# A minibinder for a PqqD family peptide chaperone

The target is an HPr-rel-A system PqqD family peptide chaperone from Victivallales, or possibly one domain of it. The site lies on its strands and an adjoining loop.

Target sequence: MFLNPQIVFRREFDGSGLLFHPDTGEVFALNPTAAAICELIAAGERDEAELLNSLARSTRLPPEAPADLRTFLAQLRRRGFLTE

Starting minibinder, 94 residues: SNLSPGEYLIDRVLDALRERAQVLYFRHKGDPVAREVMARLLRFYADMKAADLSPEEKERRVDELFRELREELGGEAEPYVDFAERGVEEVRAQ

The target's strands present the nonpolar Val8, Leu18, Phe20 and Val27 along with the charged Arg10 and Glu12. Pro22 and Asp23 sit in the loop, shortly before Gly25. The binder meets this surface with its first two helices.

All structures and outcomes here are model predictions, not experimental findings. Each variant is made from, and compared with, the current lead, initially the starting design.

## Leucine in place of Tyr25, proline in place of Ala39

What happens with leucine in place of the binder's Tyr25, in helix 1, and proline in place of Ala39, in helix 2? The pair is predicted to be very harmful. Tyr25 rests on the target's Val8, Phe20 and Pro22, and Ala39 on its Arg10, but the variant cannot be placed reliably. Proline can disrupt a helix, though either mutation could be responsible.

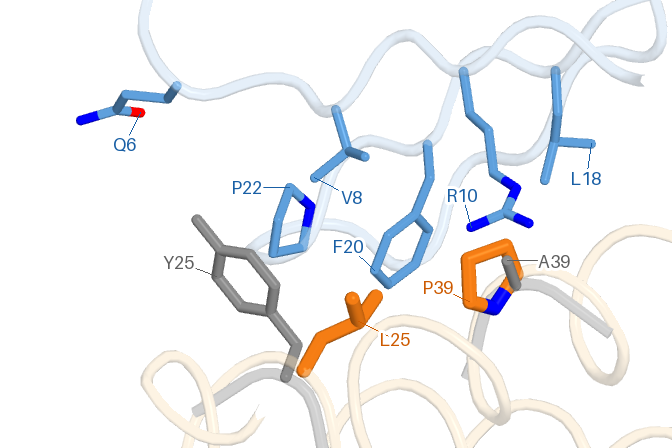
Leucine at binder position 25 and proline at 39, laid onto the earlier pose near the target's Val8, Arg10, Phe20 and Pro22, with old side chains gray, new ones orange and target residues blue. The close-ups each come from a single predicted structure, whose polar contacts are dashed; only those that persist from model to model count as bonds in the text.

## Leucine in place of Tyr25

And leucine in place of the binder's Tyr25 alone? This too is predicted to be very harmful, and the binding mode is again uncertain, so proline is not needed for the damage. Leucine is nonpolar, but probably cannot match the reach and flat face of a ring.

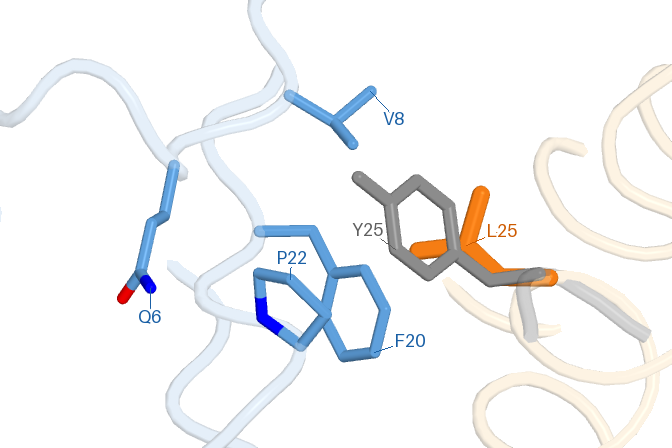
Leucine in place of Tyr25, with the target's Val8, Phe20 and Pro22.

## Arginine in place of Gln22, isoleucine in place of Tyr25

How does helix 1 fare with arginine in place of Gln22 and isoleucine in place of Tyr25? Together they are predicted to be severely harmful. The binder's Gln22 lies against the target's Phe20 and Gly25 and hydrogen-bonds to the Pro22 backbone. Arginine keeps that bond, adds one to the target's Asp23 backbone and shifts its packing from Gly25 to Pro22. Isoleucine, however, only grazes the tyrosine's partners, and the binder's Met38 leaves the target's Phe20. Lost packing may outweigh new hydrogen bonds, but the mutations cannot be judged separately.

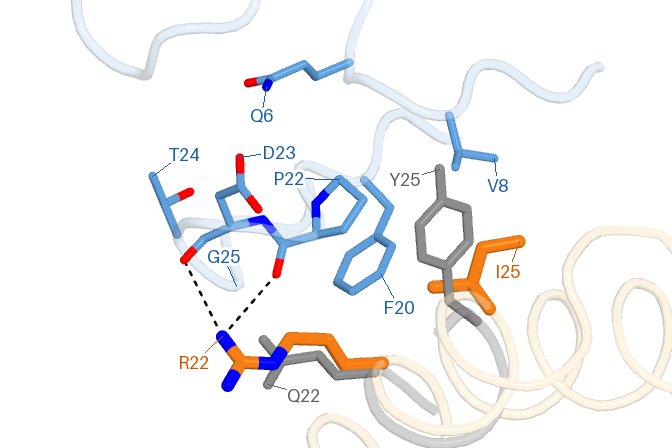
Arginine at binder position 22 and isoleucine at 25, with the target's Val8, Phe20, Pro22 and Asp23.

## Histidine in place of Phe26, isoleucine in place of Leu42

What about histidine in place of Phe26, in helix 1, with isoleucine in place of Leu42, in helix 2? The combination is predicted to be helpful and becomes the current lead. Phenylalanine simply leans on the target's Pro22 and Asp23, whereas histidine's polar ring hydrogen-bonds to Asp23 and the Pro22 backbone. Isoleucine keeps leucine's contacts with the target's Leu18 and Phe20 and also reaches Val27. Both suit their surroundings, and neither can claim the gain alone.

Neighbors adjust as well. The binder's Arg43 trades a hydrogen bond with the target's Ser16 for a salt bridge with Glu12. The binder's Arg18 moves from the target's Val27 to Gly25, and its Tyr25 comes away from the target's Phe20.

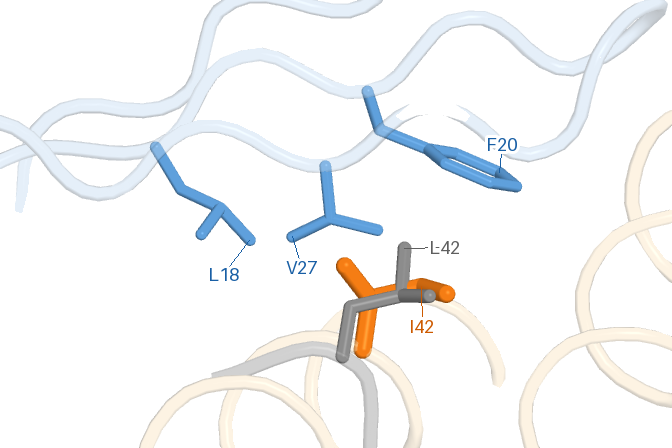
Isoleucine in place of Leu42, with the target's Leu18, Phe20 and Val27.

## Aspartate in place of Gln22

Can aspartate serve in place of the binder's Gln22? The mutation is predicted to be highly harmful, leaving no dependable model of the complex. Glutamine now fits against the target's Phe20, Pro22 and Gly25 while bonding to the Pro22 backbone. Aspartate is shorter and normally cannot donate a hydrogen bond to a backbone carbonyl, which may explain the loss.

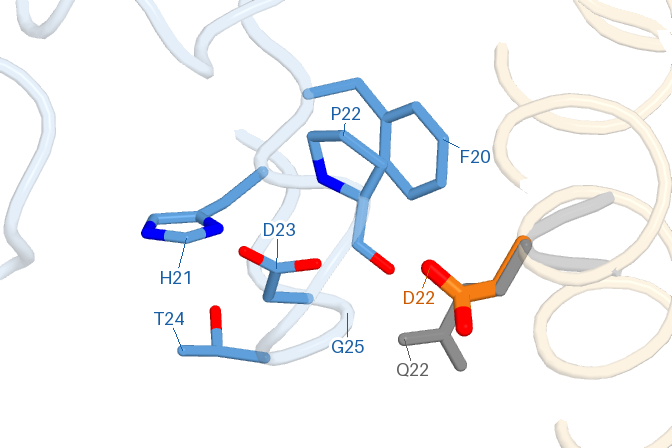
Aspartate in place of Gln22, laid onto the earlier pose by the target's Phe20, Pro22 and Gly25.

## Aspartate in place of Ile42

How does aspartate do in place of the binder's Ile42? The prediction is that it is very harmful. Isoleucine nestles among the target's Leu18, Phe20 and Val27, while the variant has no clear placement. A carboxylate there would likely shed water without finding a polar partner.

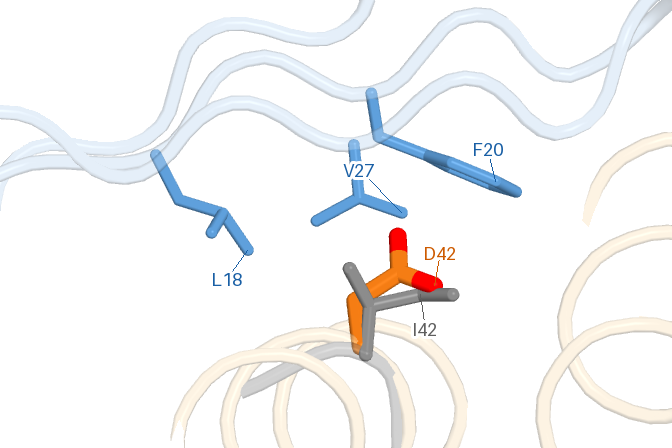
Aspartate in place of Ile42, laid onto the earlier pose by the target's Leu18, Phe20 and Val27.

## Tryptophan in place of Gln22

What does tryptophan do in place of the binder's Gln22? It is predicted to be strongly harmful, and the docking becomes unreliable. The large, rigid ring may not fit where slender glutamine runs between the target's Phe20 and the loop.

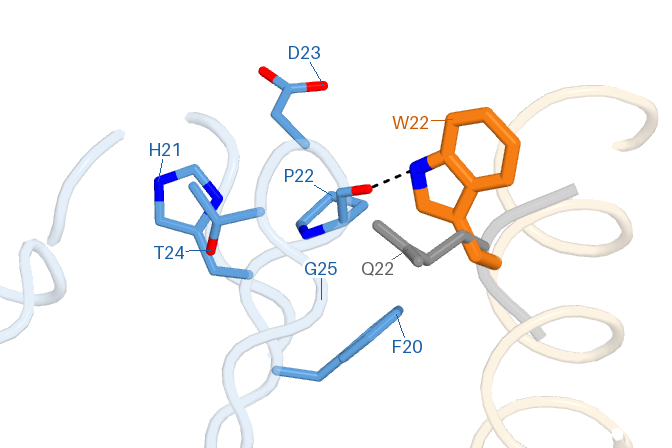
Tryptophan in place of Gln22, with the target's Phe20, Pro22 and Gly25.

## Valine in place of Ala21

What follows from valine in place of Ala21, in helix 1? This is predicted to be harmful, though less drastically. Alanine just brushes the target's Phe20, and valine presses against it. Meanwhile the binder's Met38 loses the target's Phe20, and its Gln22 stops packing against the target's Pro22. The added bulk seems to displace useful neighbors.

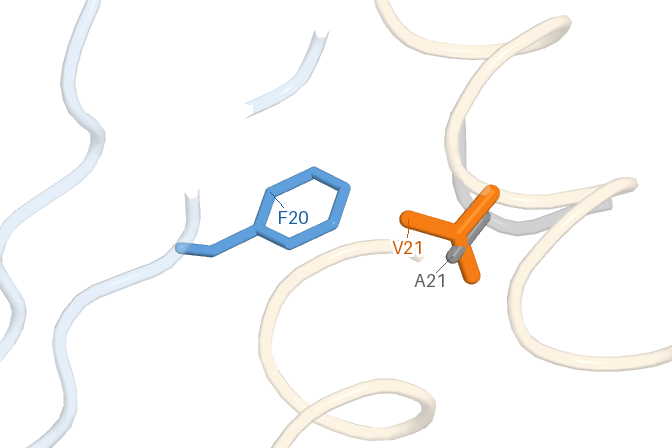
Valine in place of Ala21, with the target's Phe20.

## Methionine in place of Arg18

Can methionine stand in place of Arg18, in helix 1? The swap is predicted to be very harmful. Arginine lies against the target's Gly25, whereas the variant finds no convincing position. Methionine is also long and flexible, so the missing charge or hydrogen-bond donors may matter, although that modest contact does not explain so large a loss.

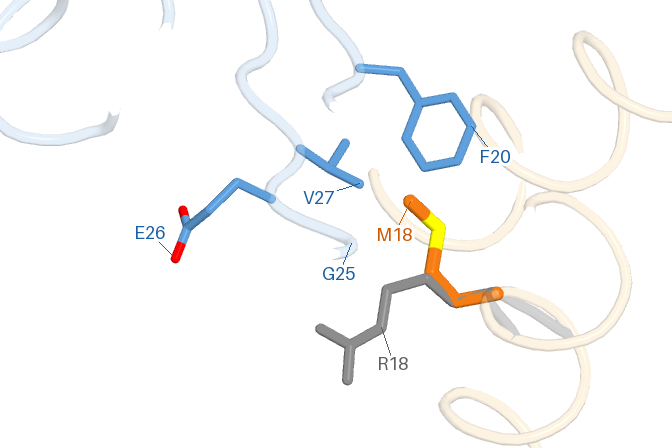
Methionine in place of Arg18, laid onto the earlier pose by the target's Gly25, Glu26 and Val27.

## Glutamate in place of Ile42

How about glutamate in place of the binder's Ile42? It is predicted to be severely harmful, with no trustworthy arrangement of the two chains. Though longer than aspartate, it presumably poses the same problem of charge against the target's Leu18, Phe20 and Val27.

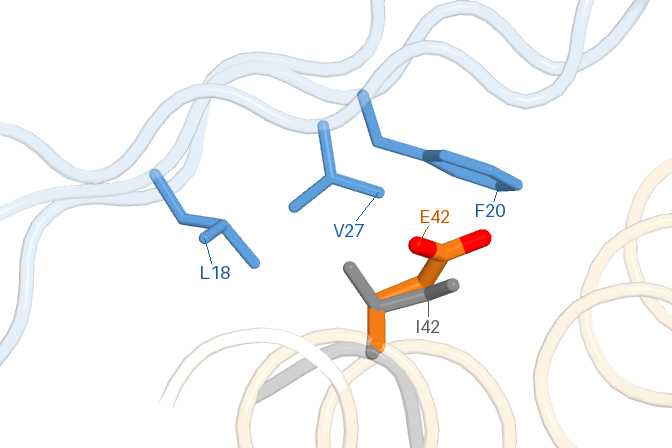
Glutamate in place of Ile42, laid onto the earlier pose by the target's Leu18, Phe20 and Val27.

## Serine in place of Arg18, glycine in place of Ala21

What if helix 1 carries serine in place of Arg18 and glycine in place of Ala21? These mutations are jointly predicted to be very harmful, and the binder's position is left in doubt. Serine probably cannot reach the target's Gly25. Glycine removes the methyl group beside the target's Phe20 and tends to loosen helices. Either could contribute.

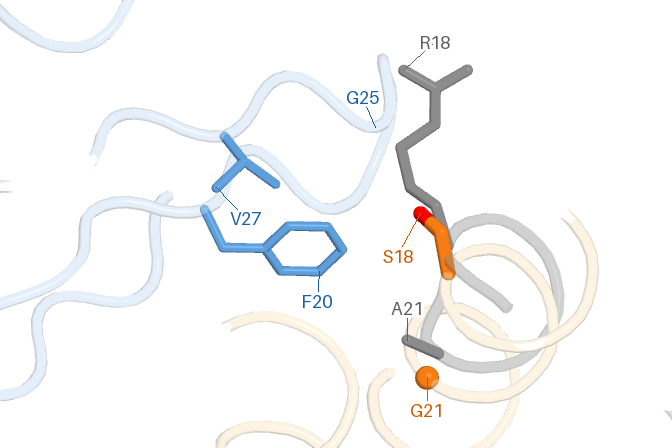
Serine at binder position 18 and glycine at 21, with the target's Phe20, Gly25 and Val27.

## Leucine in place of Gln22, proline in place of Ala46

What comes of leucine in place of the binder's Gln22 and proline in place of Ala46, in helix 2? The result is predicted to be highly harmful, and no credible complex emerges. Leucine cannot make glutamine's hydrogen bond to the target's loop. Alanine only skims the target's Leu18 and Val27, but proline could distort its helix, so the blame stays unassigned.

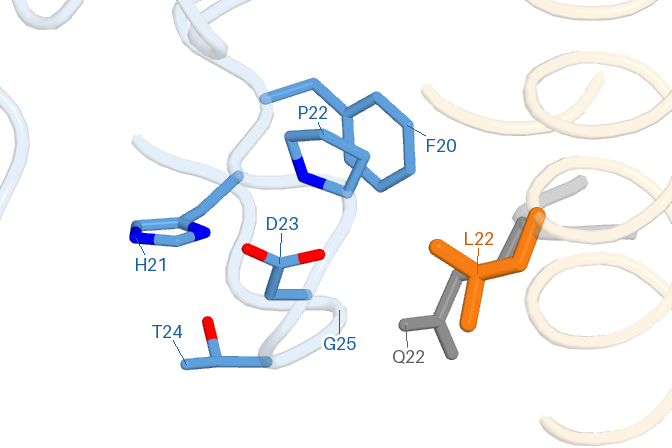
Leucine in place of Gln22, with the target's Phe20, Pro22 and Gly25.

## Phenylalanine in place of Tyr25

How does phenylalanine fare in place of the binder's Tyr25? The mutation is predicted to be helpful and is carried into the current lead. Both rings rest on the target's Val8 and Pro22, so the contacts do not explain the gain. Plausibly, phenylalanine keeps the shape that leucine and isoleucine lack while dropping a hydroxyl ill suited to nonpolar neighbors.

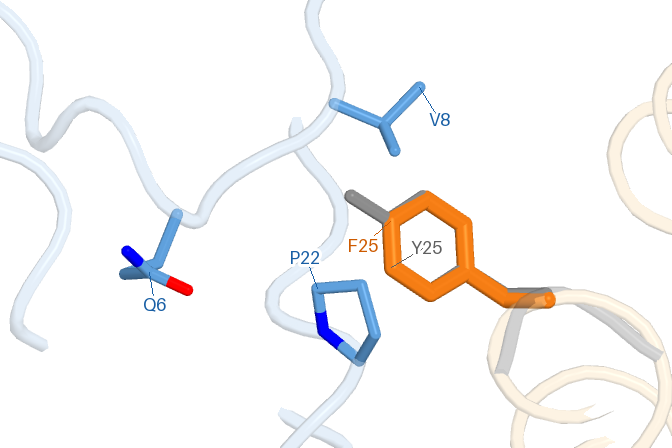
Phenylalanine in place of Tyr25, with the target's Gln6, Val8 and Pro22.

## Glutamate in place of Ile42, with Phe25 present

What does glutamate in place of the binder's Ile42 do in this new background? Once more it is predicted to be very harmful. Isoleucine's fit against the target's Leu18, Phe20 and Val27 gives way to an uncertain binding mode, suggesting that the patch still resists charge.

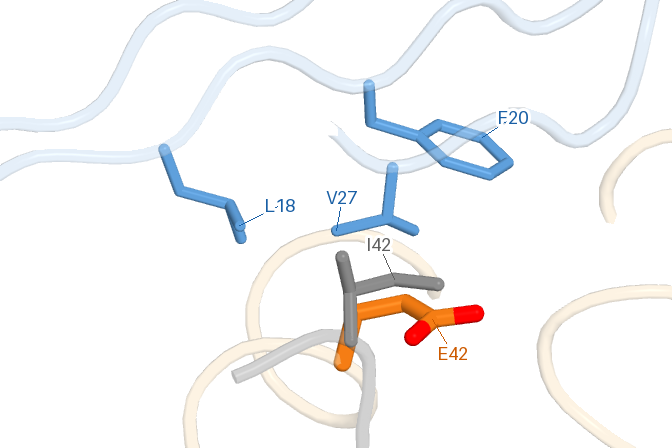
Glutamate in place of Ile42, with the target's Leu18, Phe20 and Val27.

## Leucine in place of Ala39

What is the effect of leucine in place of the binder's Ala39? It is predicted to be helpful, and the variant takes over as the current lead. Like alanine, leucine touches the target's Arg10, although the binder's Arg35 now loses the target's Val8. No new partner accounts for the gain, but leucine may cover more of the nonpolar stretch of Arg10's side chain.

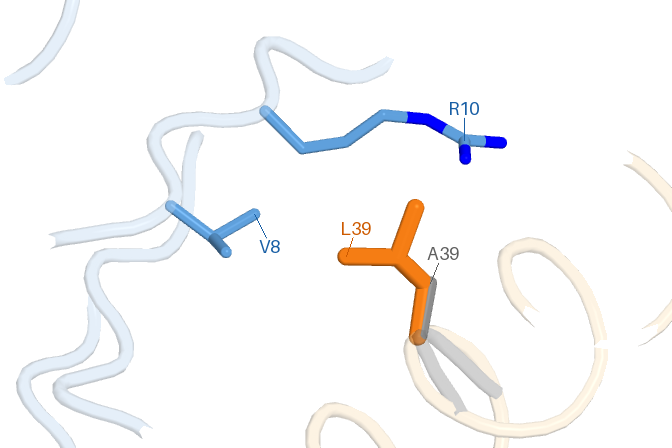
Leucine in place of Ala39, with the target's Val8 and Arg10.

## Phenylalanine in place of Gln22, valine in place of Leu39

How does the binder respond to phenylalanine in place of Gln22 and valine in place of Leu39? The two together are predicted to be strongly harmful, and the complex cannot be modelled with confidence. Phenylalanine offers the target's Pro22 backbone no hydrogen bond, while valine has less reach toward its Arg10 and suits helices less well. Their separate effects are unknown.

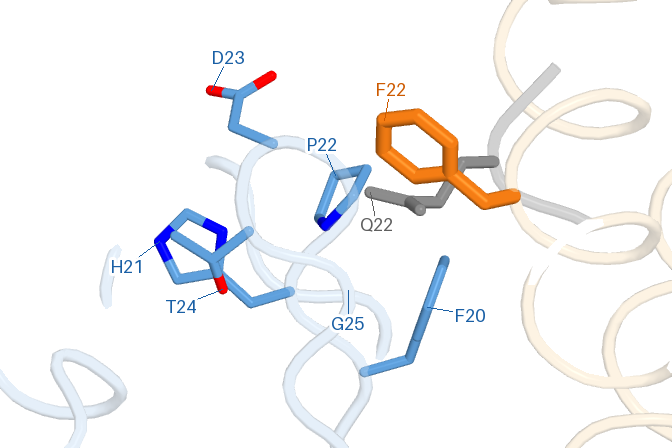
Phenylalanine in place of Gln22, with the target's Phe20, Pro22 and Gly25.

## Aspartate in place of Leu39

And aspartate in place of the binder's Leu39? This is predicted to be harmful, even though aspartate stays against the target's Arg10 and adds a salt bridge to it. Elsewhere, the binder's Arg18 gains contact with the target's Val27 but loses a hydrogen bond that the current lead makes to the Gly25 backbone. The binder's Glu36 already pairs with the target's Arg10, so another acid may be worth less than nonpolar cover.

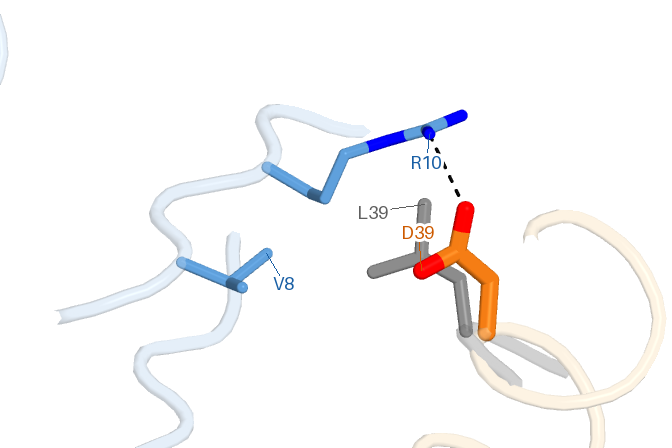
Aspartate in place of Leu39, with the target's Val8 and Arg10.

## Leucine in place of Ala46

What about leucine in place of the binder's Ala46? The mutation is predicted to be harmless but no real gain, so alanine stays. Where alanine hardly meets the target's Leu18, Val27 and Ala29, leucine settles onto Val27, Phe28 and Ala29. The binder's Ala21 also closes on the target's Phe20, but its Arg18 loses the bond to the target's Gly25. These changes may cancel.

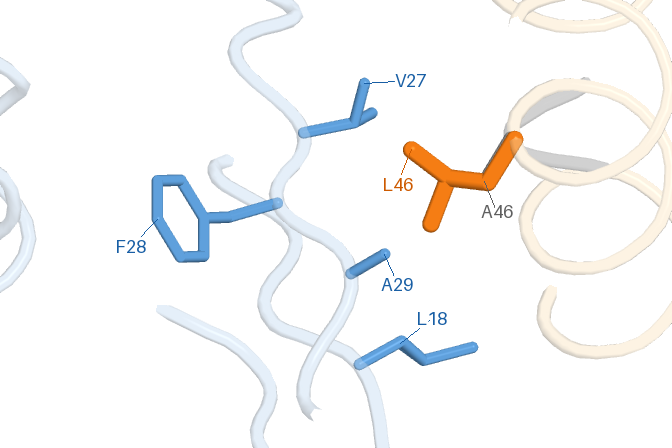
Leucine in place of Ala46, with the target's Leu18, Val27, Phe28 and Ala29.

## Serine in place of Arg43

Can serine work in place of Arg43, in helix 2? The change is predicted to be harmful. Arginine forms a salt bridge with the target's Glu12, hydrogen-bonds to the Gly17 backbone and lies along Leu18. Short, neutral serine scarcely reaches Glu12 or Leu18, and the binder's Arg18 again loses its bond to the target's Gly25. Both length and charge appear useful here.

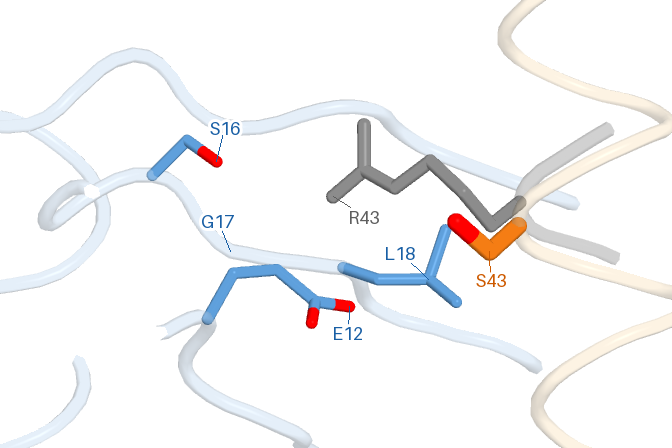
Serine in place of Arg43, with the target's Glu12, Gly17 and Leu18.

## What the target wants from a binder

The best design overall carries Phe25, His26, Leu39 and Ile42. It is predicted to be much better than the start, and its interface is modelled with confidence.

Final sequence: SNLSPGEYLIDRVLDALRERAQVLFHRHKGDPVAREVMLRLIRFYADMKAADLSPEEKERRVDELFRELREELGGEAEPYVDFAERGVEEVRAQ

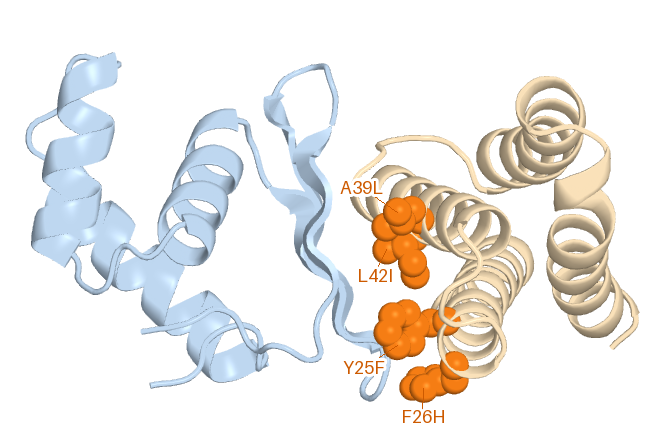
The whole final complex, with the target pale blue, the binder pale orange and side chains that differ from the start as orange spheres.

The predictions favor a nonpolar center. The binder's Phe25 covers the target's Val8 and Pro22, its Ile42 covers the target's Leu18, Phe20 and Val27, and its Leu39 lies on the target's Arg10. The binder's Met38 and Tyr45, never varied, add packing.

Around that center, they favor polar side chains that reach the target's backbone and charges: the binder's Arg18 at the target's Gly25, Gln22 at its Pro22, His26 at its Asp23 and Arg43 at its Glu12. The binder's Glu36, also never varied, pairs with the target's Arg10. His26 and Ile42 are supported only as a pair.

On the binder, the predictions argue against acids at 39 or 42, losing the ring at 25, adding bulk at 21 and replacing Arg18, Gln22 or Arg43. Leucine at 46 is tolerated without benefit, while helical prolines appear only alongside other mutations, in variants that fare poorly. A new contact is no guarantee of predicted gain, particularly when existing ones are lost with it.